User: What does the starting design look like, and how does it sit?

Target, a MerR-type helix-turn-helix protein from Clostridia: MIGLLPGSTIEVELSRRGIAEDLLAPMFLAGGLVLSQVAEITGLAPHTIQNWVKRGFVSPPRGKRYARDQLSRLLIINALKDSLQIESIIALCAHAGAYMGADGMSDTALYCRFTDALGALGAGIPARGAMRTAVEASLADYAEPYAGAKARLLNVLEIMLLAYSSGVLHQNAQRLLKTLDL

Starting minibinder: SRRDRAFTEEDFEESVRFFQIFLGLFARNSGDDGDDEDDEEFLAKFKSAFARYMERRLRRSRRRRRR

The two are predicted to dock like this:
């Protein structure tokens, strides 16, 4: 299934497991990205990105360059903001990361698991239970560092799938409405 | 491990497509944001690093196929 990598302007084969990791790794081989590049990748206006930094939703760039985890944070926020308030999205990321201690799931790792789950979910309106199954497949090789870590991530990722899917359906309805020229 | 997934010819082709997208991003935007020397050095580093990255991915794929 060809579609946009969530929160980005880049078309990929979403059903290919590991597609987000394959895109993000080479993107940073020569260091961080400047604001205009991050804006083009995400489709966000530069002033929006800078405002989110000022509000603490994403850490500030160093030497005018954004690192991979900063881009991943922006991609997560952009993918989910049509369905969840940004403060809730930040709390969700913190829940995945803070619970895991020093070896917790980084925003990049979370984003990559989310995109794998989305690819496993497939097209259409998901039935109840289908999102849990897709998240379980995404985490099949995850070795939890302590009891309850995997169960926590299953809940985080299921919420992300629901929020993303709701946002896609919302945007589809808006697009169809515009064809009526009202 | 996710890194243990076989690197197919489709993976190679998609990596080349990503490379072309990244070259466009880096060339178009670098002139807007900084010192020309820093931008040229950054692009040269990216090209070299990407070539090494692709060579490593291809070597891993060939070794796995020999099993």
């Amino acid at each position: 299934m060809i579609g946009l990598l969530p929160g980005s302007t880049i078309e990929v084969e979403l059903s290919r497991r590991g597609i987000a990791e394959d895109l993000l790794a080479p993107m940073f081989l020569a260091g961080g990205l400047v604001l205009s590049q991050v804006a083009e990748i995400t489709g966000l206006a530069p002033h929006t990105i800078q405002n989110w930094v000022k509000r603490g939703f994403v850490s500030p760039p160093r030497g005018k360059r954004y690192a991979r985890d900063q881009l991943s944070r922006l991609l997560i926020i952009n993918a989910l903001k049509d369905s969840l308030q940004i403060e809730s999205i930040i709390a969700l990321c913190a829940h995945a990361g803070a619970y895991m201690g020093a070896d917790g799931m980084s925003d990049t790792a979370l984003y990559c698991r989310f995109t794998d789950a989305l690819g496993a979910l497939g097209a259409g309106i998901p039935a109840r239970g289908a999102m849990r199954t897709a998240v379980e497949a995404s985490l099949a090789d995850y070795a939890e560092p302590y009891a309850g870590a995997k169960a926590r991530l299953l809940n985080v990722l299921e919420i992300m799938l629901l929020a993303y899917s709701s946002g896609v359906l919302h945007q589809n309805a808006q697009r169809l409405l515009k064809t009526l020229d009202l | 491990s996710r890194r243990d997934r076989a690197f197919t010819e489709e993976d190679f082709e998609e990596s080349v497509r990503f490379f072309q997208i990244f070259l466009g991003l880096f060339a178009r935007n670098s002139g807007d944001d900084g010192d020309d020397e820093d931008d040229e050095e950054f692009l040269a580093k990216f090209k070299s690093a990407f070539a090494r990255y692709m060579e490593r991915r291809l070597r891993r794929s060939r070794r796995r196929r020999r099993r």

Advisor: It lays two helices against the target. Binder F18, F22, F26, F50 and Y53 cover a largely hydrophobic stretch from target I19 to L33, flanked by salt bridges. All structures and outcomes here are computed predictions, plausible but unverified.

User: Binder R17 hydrogen-bonds to target E11's backbone, and binder F42 rests on target A30 and R65. What does R17N/F42I do to binding?

Advisor: It weakens predicted binding. No reliable pose emerges, and either substitution could be responsible.

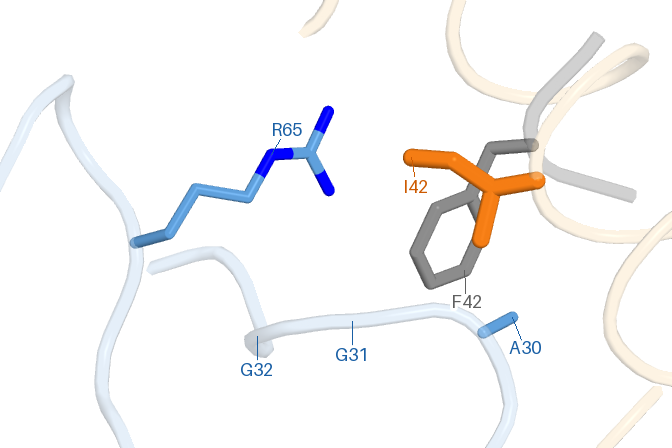
F42I near target A30 and R65, with the old side chain gray, the new orange and target residues blue. Only one of the repeated predictions is pictured each time, with dashes for its possible hydrogen bonds; the discussion ignores those that don't recur across predictions.

User: Binder Y53 touches target P26 and L29, and binder R57 pairs with target D22. Evaluate the effect of R17Q/F42I/Y53E/R57N on affinity.

Advisor: Predicted affinity decreases sharply, with no dependable pose. Putting a charge against that hydrophobic patch may contribute.

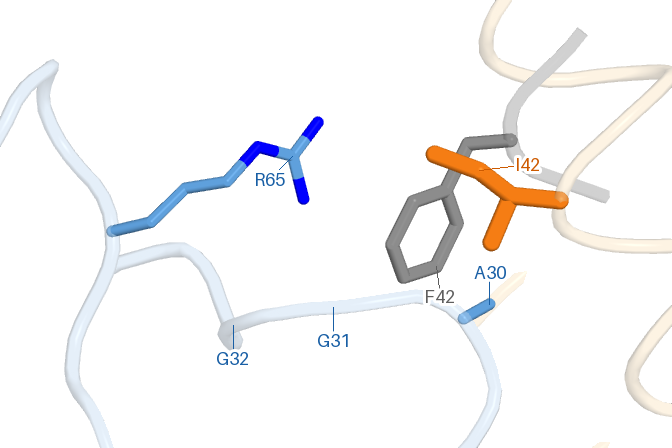
F42I near target A30, G31, G32 and R65.

User: Binder V16 has no steady contact, while L25 lies on target E40 and I41. Does V16F/L25I bind less or more avidly?

Advisor: Far more avidly, by prediction, and it becomes the running best. I25 meets target Q37 and E40, and binder R3 gains a salt bridge to target E21. F16 makes no lasting contact. Better packing or a steadier helix is conceivable, but the contacts hardly explain so large a gain.

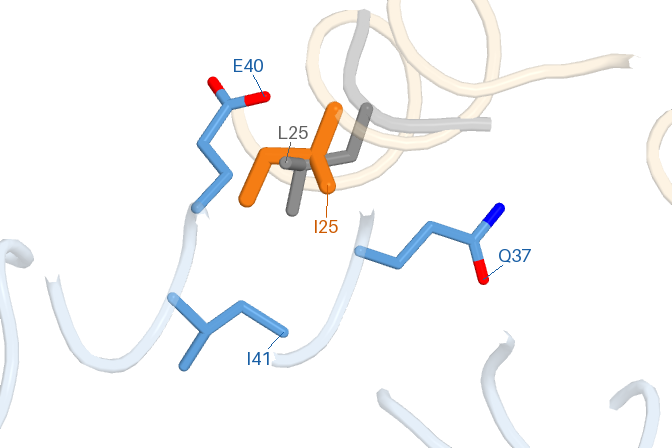
L25I near target Q37, E40 and I41.

User: Binder E10 pairs with target R16, E14 grazes target I19, F26 touches target L33 and Q37, and F50 covers target P26 and L29. Does E10R/E14S/F26Y/F50W disrupt association?

Advisor: Yes, severely in the model, leaving no credible pose. Charge repulsion at position 10 and crowding by larger rings are both candidates.

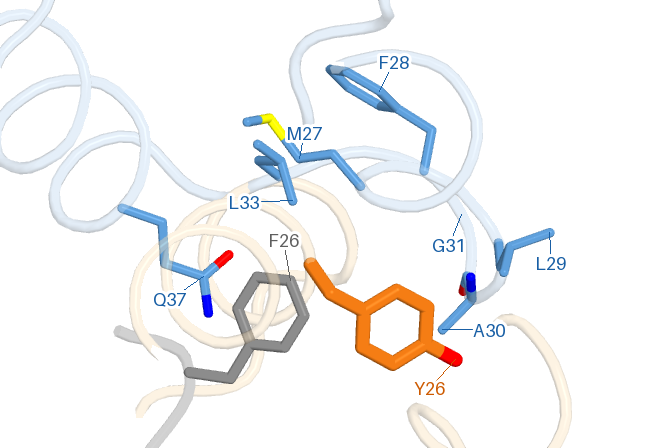
F26Y near target M27, L33 and Q37, overlaid on the earlier pose.

User: Binder A49 sits against target L29, and E10 against target R16. How does E10M/A49F alter recognition?

Advisor: Predicted recognition worsens greatly, and the pose is uncertain. Methionine cannot keep the salt bridge, and phenylalanine may not fit where alanine does.

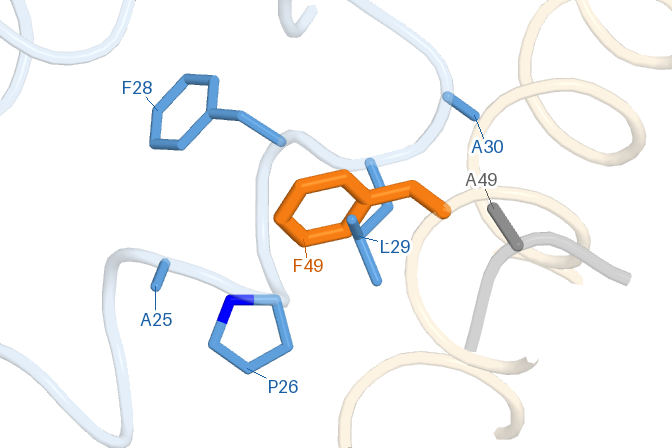
A49F near target P26, L29 and A30, overlaid on the earlier pose.

User: Binder D38 has no steady partner, and F42 touches target A30 and R65. Quick check on D38E/F42H: gain, loss, or wash?

Advisor: A predicted wash, so neither is kept. H42 retains both contacts, suggesting that another flat ring can serve, while E38 only brushes target R65.

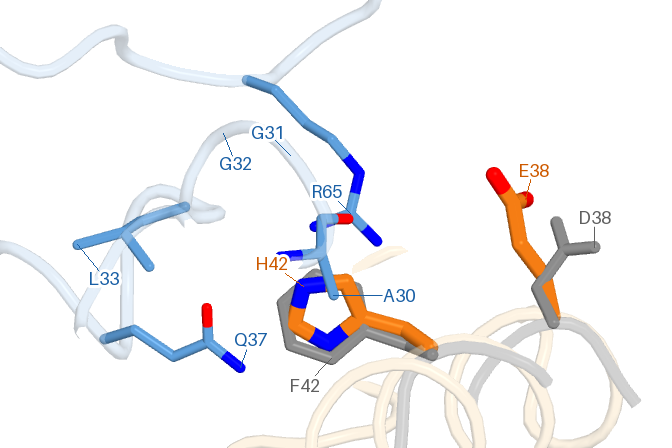
F42H and D38E near target A30, G32 and R65.

User: Binder A6 and E9 have no lasting target contact. What does A6I/E9P do to binding?

Advisor: Predicted binding holds steady. Neither new residue engages the target, and binder R2 loses its salt bridge to target D116 at no evident net cost.

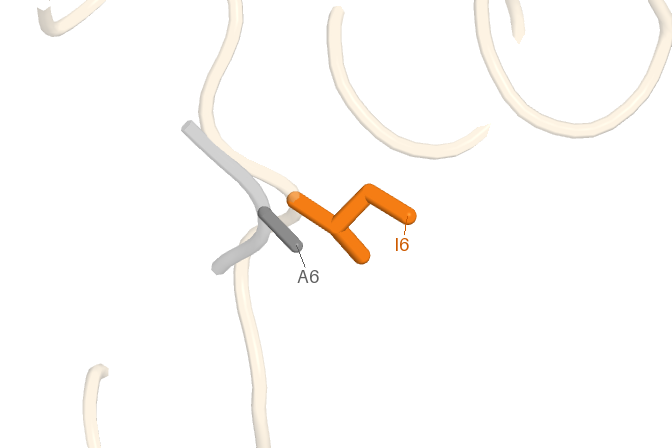
A6I, with no target residue close enough to draw.

User: Binder I25 touches target Q37 and E40, and N29 hydrogen-bonds to target S36 and E40. Evaluate I25Y/N29Y for affinity.

Advisor: Predicted affinity falls steeply. Y25 reaches target T9 and I10, but Y29 lies on target V34 and Q37 without the old hydrogen bonds. Their loss, or the added bulk, may outweigh the new contacts.

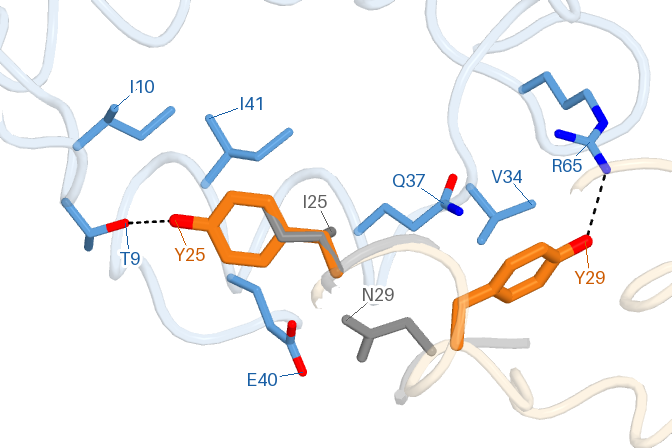
N29Y and I25Y near target T9, I10, V34, Q37 and E40.

User: Binder E14 skims target V12, E13 and I19, and A49 meets target L29. Is E14W/A49T less or more avid than the running best?

Advisor: About equally avid in the model, so it is not adopted. W14 spreads across those residues and target I2 and R16, but T49 only grazes target L29, and binder R17 loses its hydrogen bond. These changes may cancel.

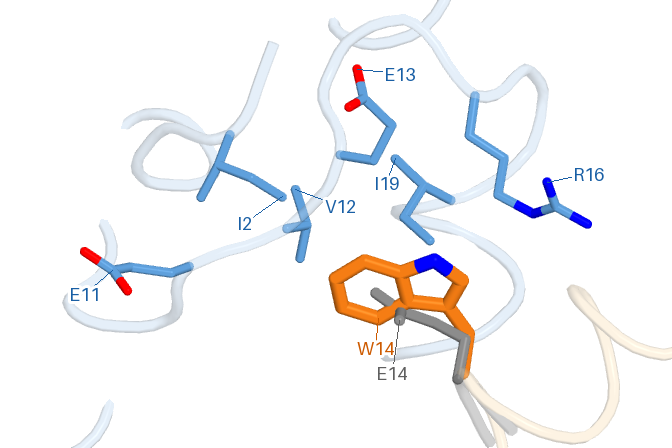
E14W near target I2, V12, E13, R16 and I19.

User: At those same positions, does E14D/A49V disrupt association?

Advisor: Yes, the prediction is much worse, with no trustworthy pose. Both residues favor helices less than the originals, but so does the threonine just tolerated, so the cause is unclear.

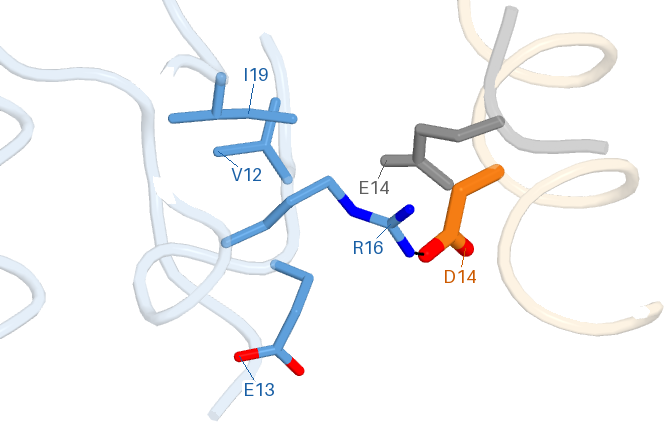
E14D near target V12, E13, R16 and I19.

User: Binder I25 lies on target Q37 and E40, while D33 has no steady contact. How does I25K/D33Q alter recognition?

Advisor: Predicted recognition worsens greatly, and no convincing pose remains. Despite the nearby target E40, position 25 may need hydrophobic packing more than a positive charge.

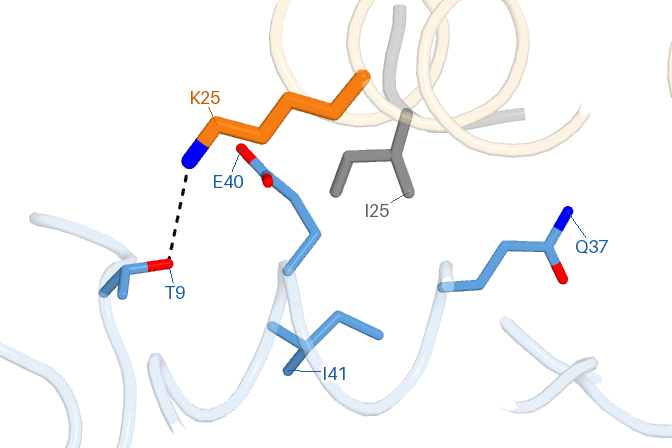
I25K near target T9, Q37, E40 and I41.

User: Binder R5 pairs with target D22, and F42 rests on target A30 and R65. R5E/F42N: gain, loss, or wash?

Advisor: A predicted loss. E5 gives up the salt bridge and N42 has no steady contact, so either could account for it.

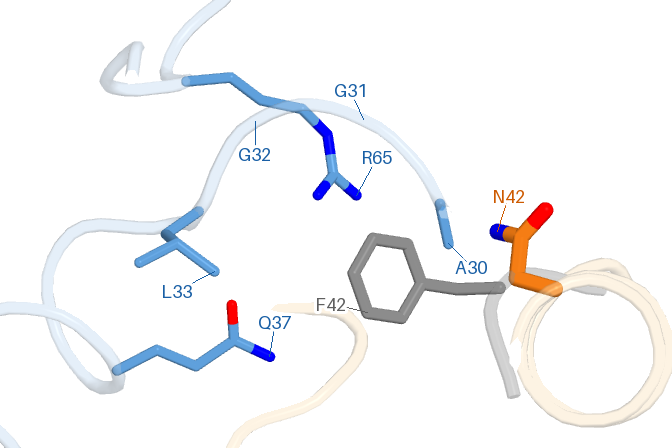
F42N near target A30, G32 and R65.

User: Binder N29 hydrogen-bonds to target S36 and E40, D32 bonds to target S36, S30 has no steady partner, and F42 touches target A30 and R65. What does N29H/S30I/D32E/F42H do to binding?

Advisor: It strengthens predicted binding and becomes the running best. H29 lies along target S36, Q37 and E40, still bonding to E40, and H42 adds a hydrogen bond to target G32's backbone. I30 stays unengaged and E32 only brushes target S36, but binder D33 now bonds there. Rings that both pack and hydrogen-bond may suit these sites, though no substitution earns the credit alone.

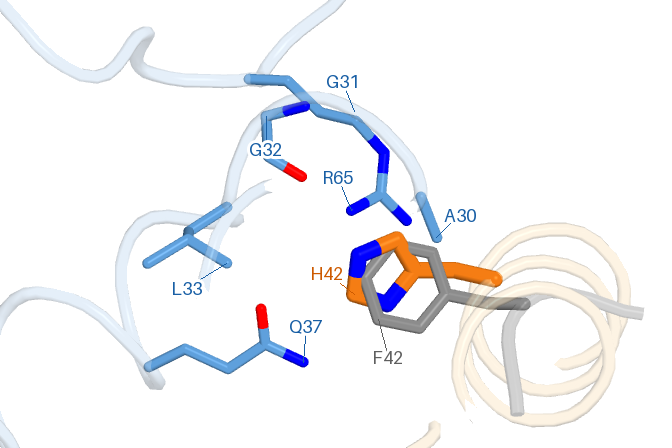
F42H near target A30, G32 and R65.

User: Binder H29 bonds to target E40, and D33 to target S36 and K64. Evaluate H29V/D33N for affinity.

Advisor: Predicted affinity decreases. V29 still touches target S36 and Q37 but cannot bond to E40, and N33 only grazes S36. The missing hydrogen bonds probably matter.

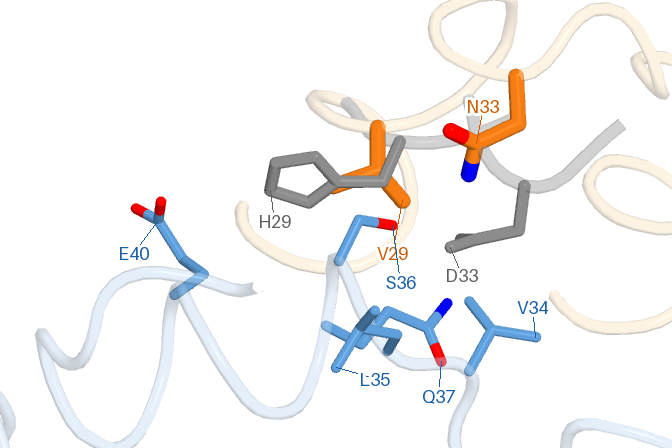
H29V and D33N near target V34, S36, Q37 and E40.

User: Binder K45 brushes target A30, and H29 holds target E40. Is H29V/K45D less or more avid?

Advisor: Far less avid, by prediction. V29 again loses target E40, while D45 still only brushes target A30. That contact does not explain the steeper drop, though another acid near the binder's acidic stretch might destabilize it.

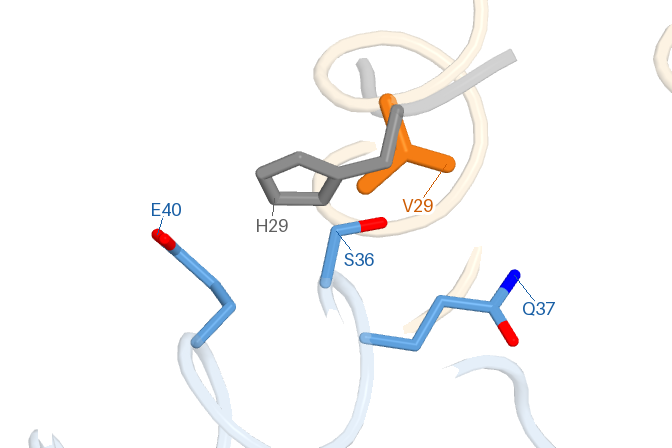
H29V near target S36, Q37 and E40.

User: Binder R2 pairs with target E21 and D116, R17 bonds to target E11, F18 nestles among target V12, I19, D22 and L23, and R28 pairs with target E40. Does R2Y/R17Y/F18I/R28K disrupt association?

Advisor: Yes, strongly in the model. Y17 and K28 preserve the old interactions, but Y2 loses its salt bridges and I18 has no steady contact. Removing the well-packed ring is a plausible cause.

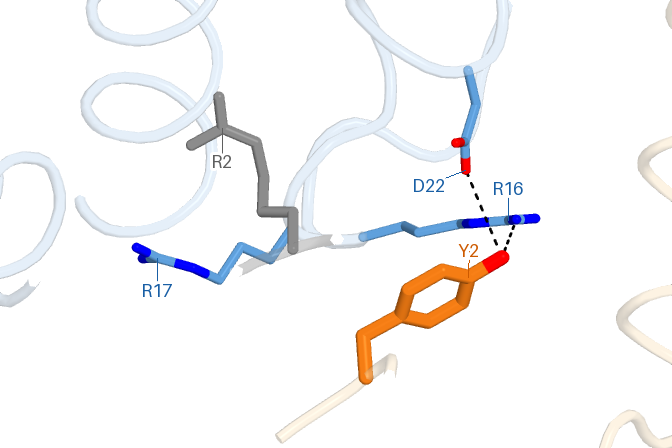
R2Y near target R16, R17 and D22, with the old binder overlaid on the new pose.

User: Binder E32 grazes target S36, D33 bonds to it, K45 brushes target A30, and F50 covers target P26 and L29. How does E32A/D33N/K45R/F50M alter recognition?

Advisor: Predicted recognition worsens. A32 changes little and R45 bonds to target A30's backbone, but N33 loses the hydrogen bonds and M50 no longer reaches target L29. Those losses may dominate.

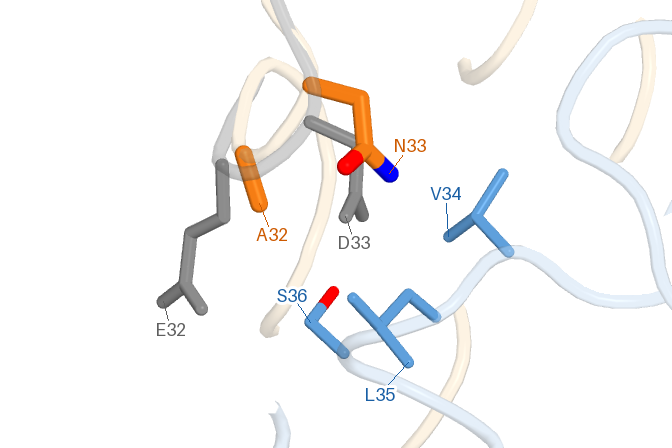
D33N and E32A near target V34, L35 and S36.

User: Binder R2 pairs with target E21 and D116, while S15 has no steady contact. R2P/S15Q: gain, loss, or wash?

Advisor: A predicted wash, so the running best stands. P2 forfeits the salt bridges, while Q15 bonds to target D22's backbone. Either that compensates, or R2 contributes little.

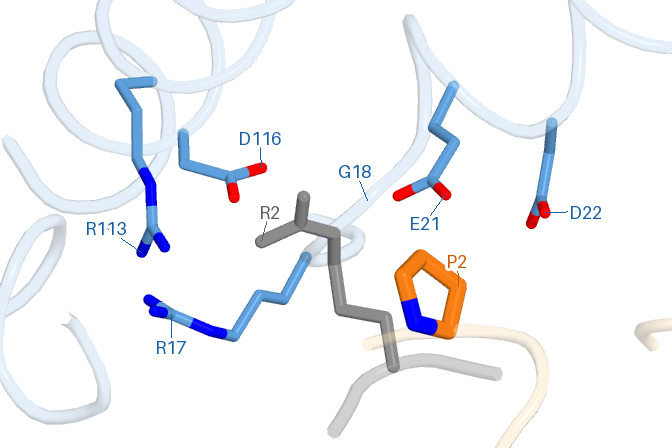
R2P near target R17, E21, D22 and D116.

User: Which design comes out best, and what does this target want?

Advisor: The best carries V16F/L25I/N29H/S30I/D32E/F42H. It is predicted to bind far better than the start, with a confidently modelled interface.

Final design: SRRDRAFTEEDFEESFRFFQIFLGIFARHIGEDGDDEDDEEHLAKFKSAFARYMERRLRRSRRRRRR

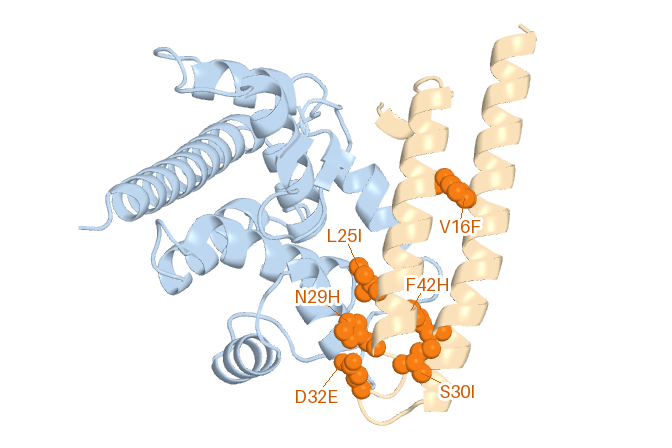
The final complex, with the target pale blue, the binder pale orange and side chains changed from the start as orange spheres.

The predictions favor an aromatic core: binder F18 and F22 around target L23, F26 on target L33, and F50 and Y53 on target P26 and L29, with a small residue at binder 49. They favor a compact hydrophobic side chain at binder 25, and rings able to hydrogen-bond at 29 and 42, facing target E40 and G32. At the rim, they favor binder D33 beside target S36, acids facing target R16 and R65, and bases facing target D22 and E40.

They disfavor replacing core rings, tyrosine or lysine at binder 25, and giving up the hydrogen bonds at 29 and 33, while extra contact area alone brings no sure gain. Every round changes several residues together, and F22 is never varied, so these preferences remain inferences.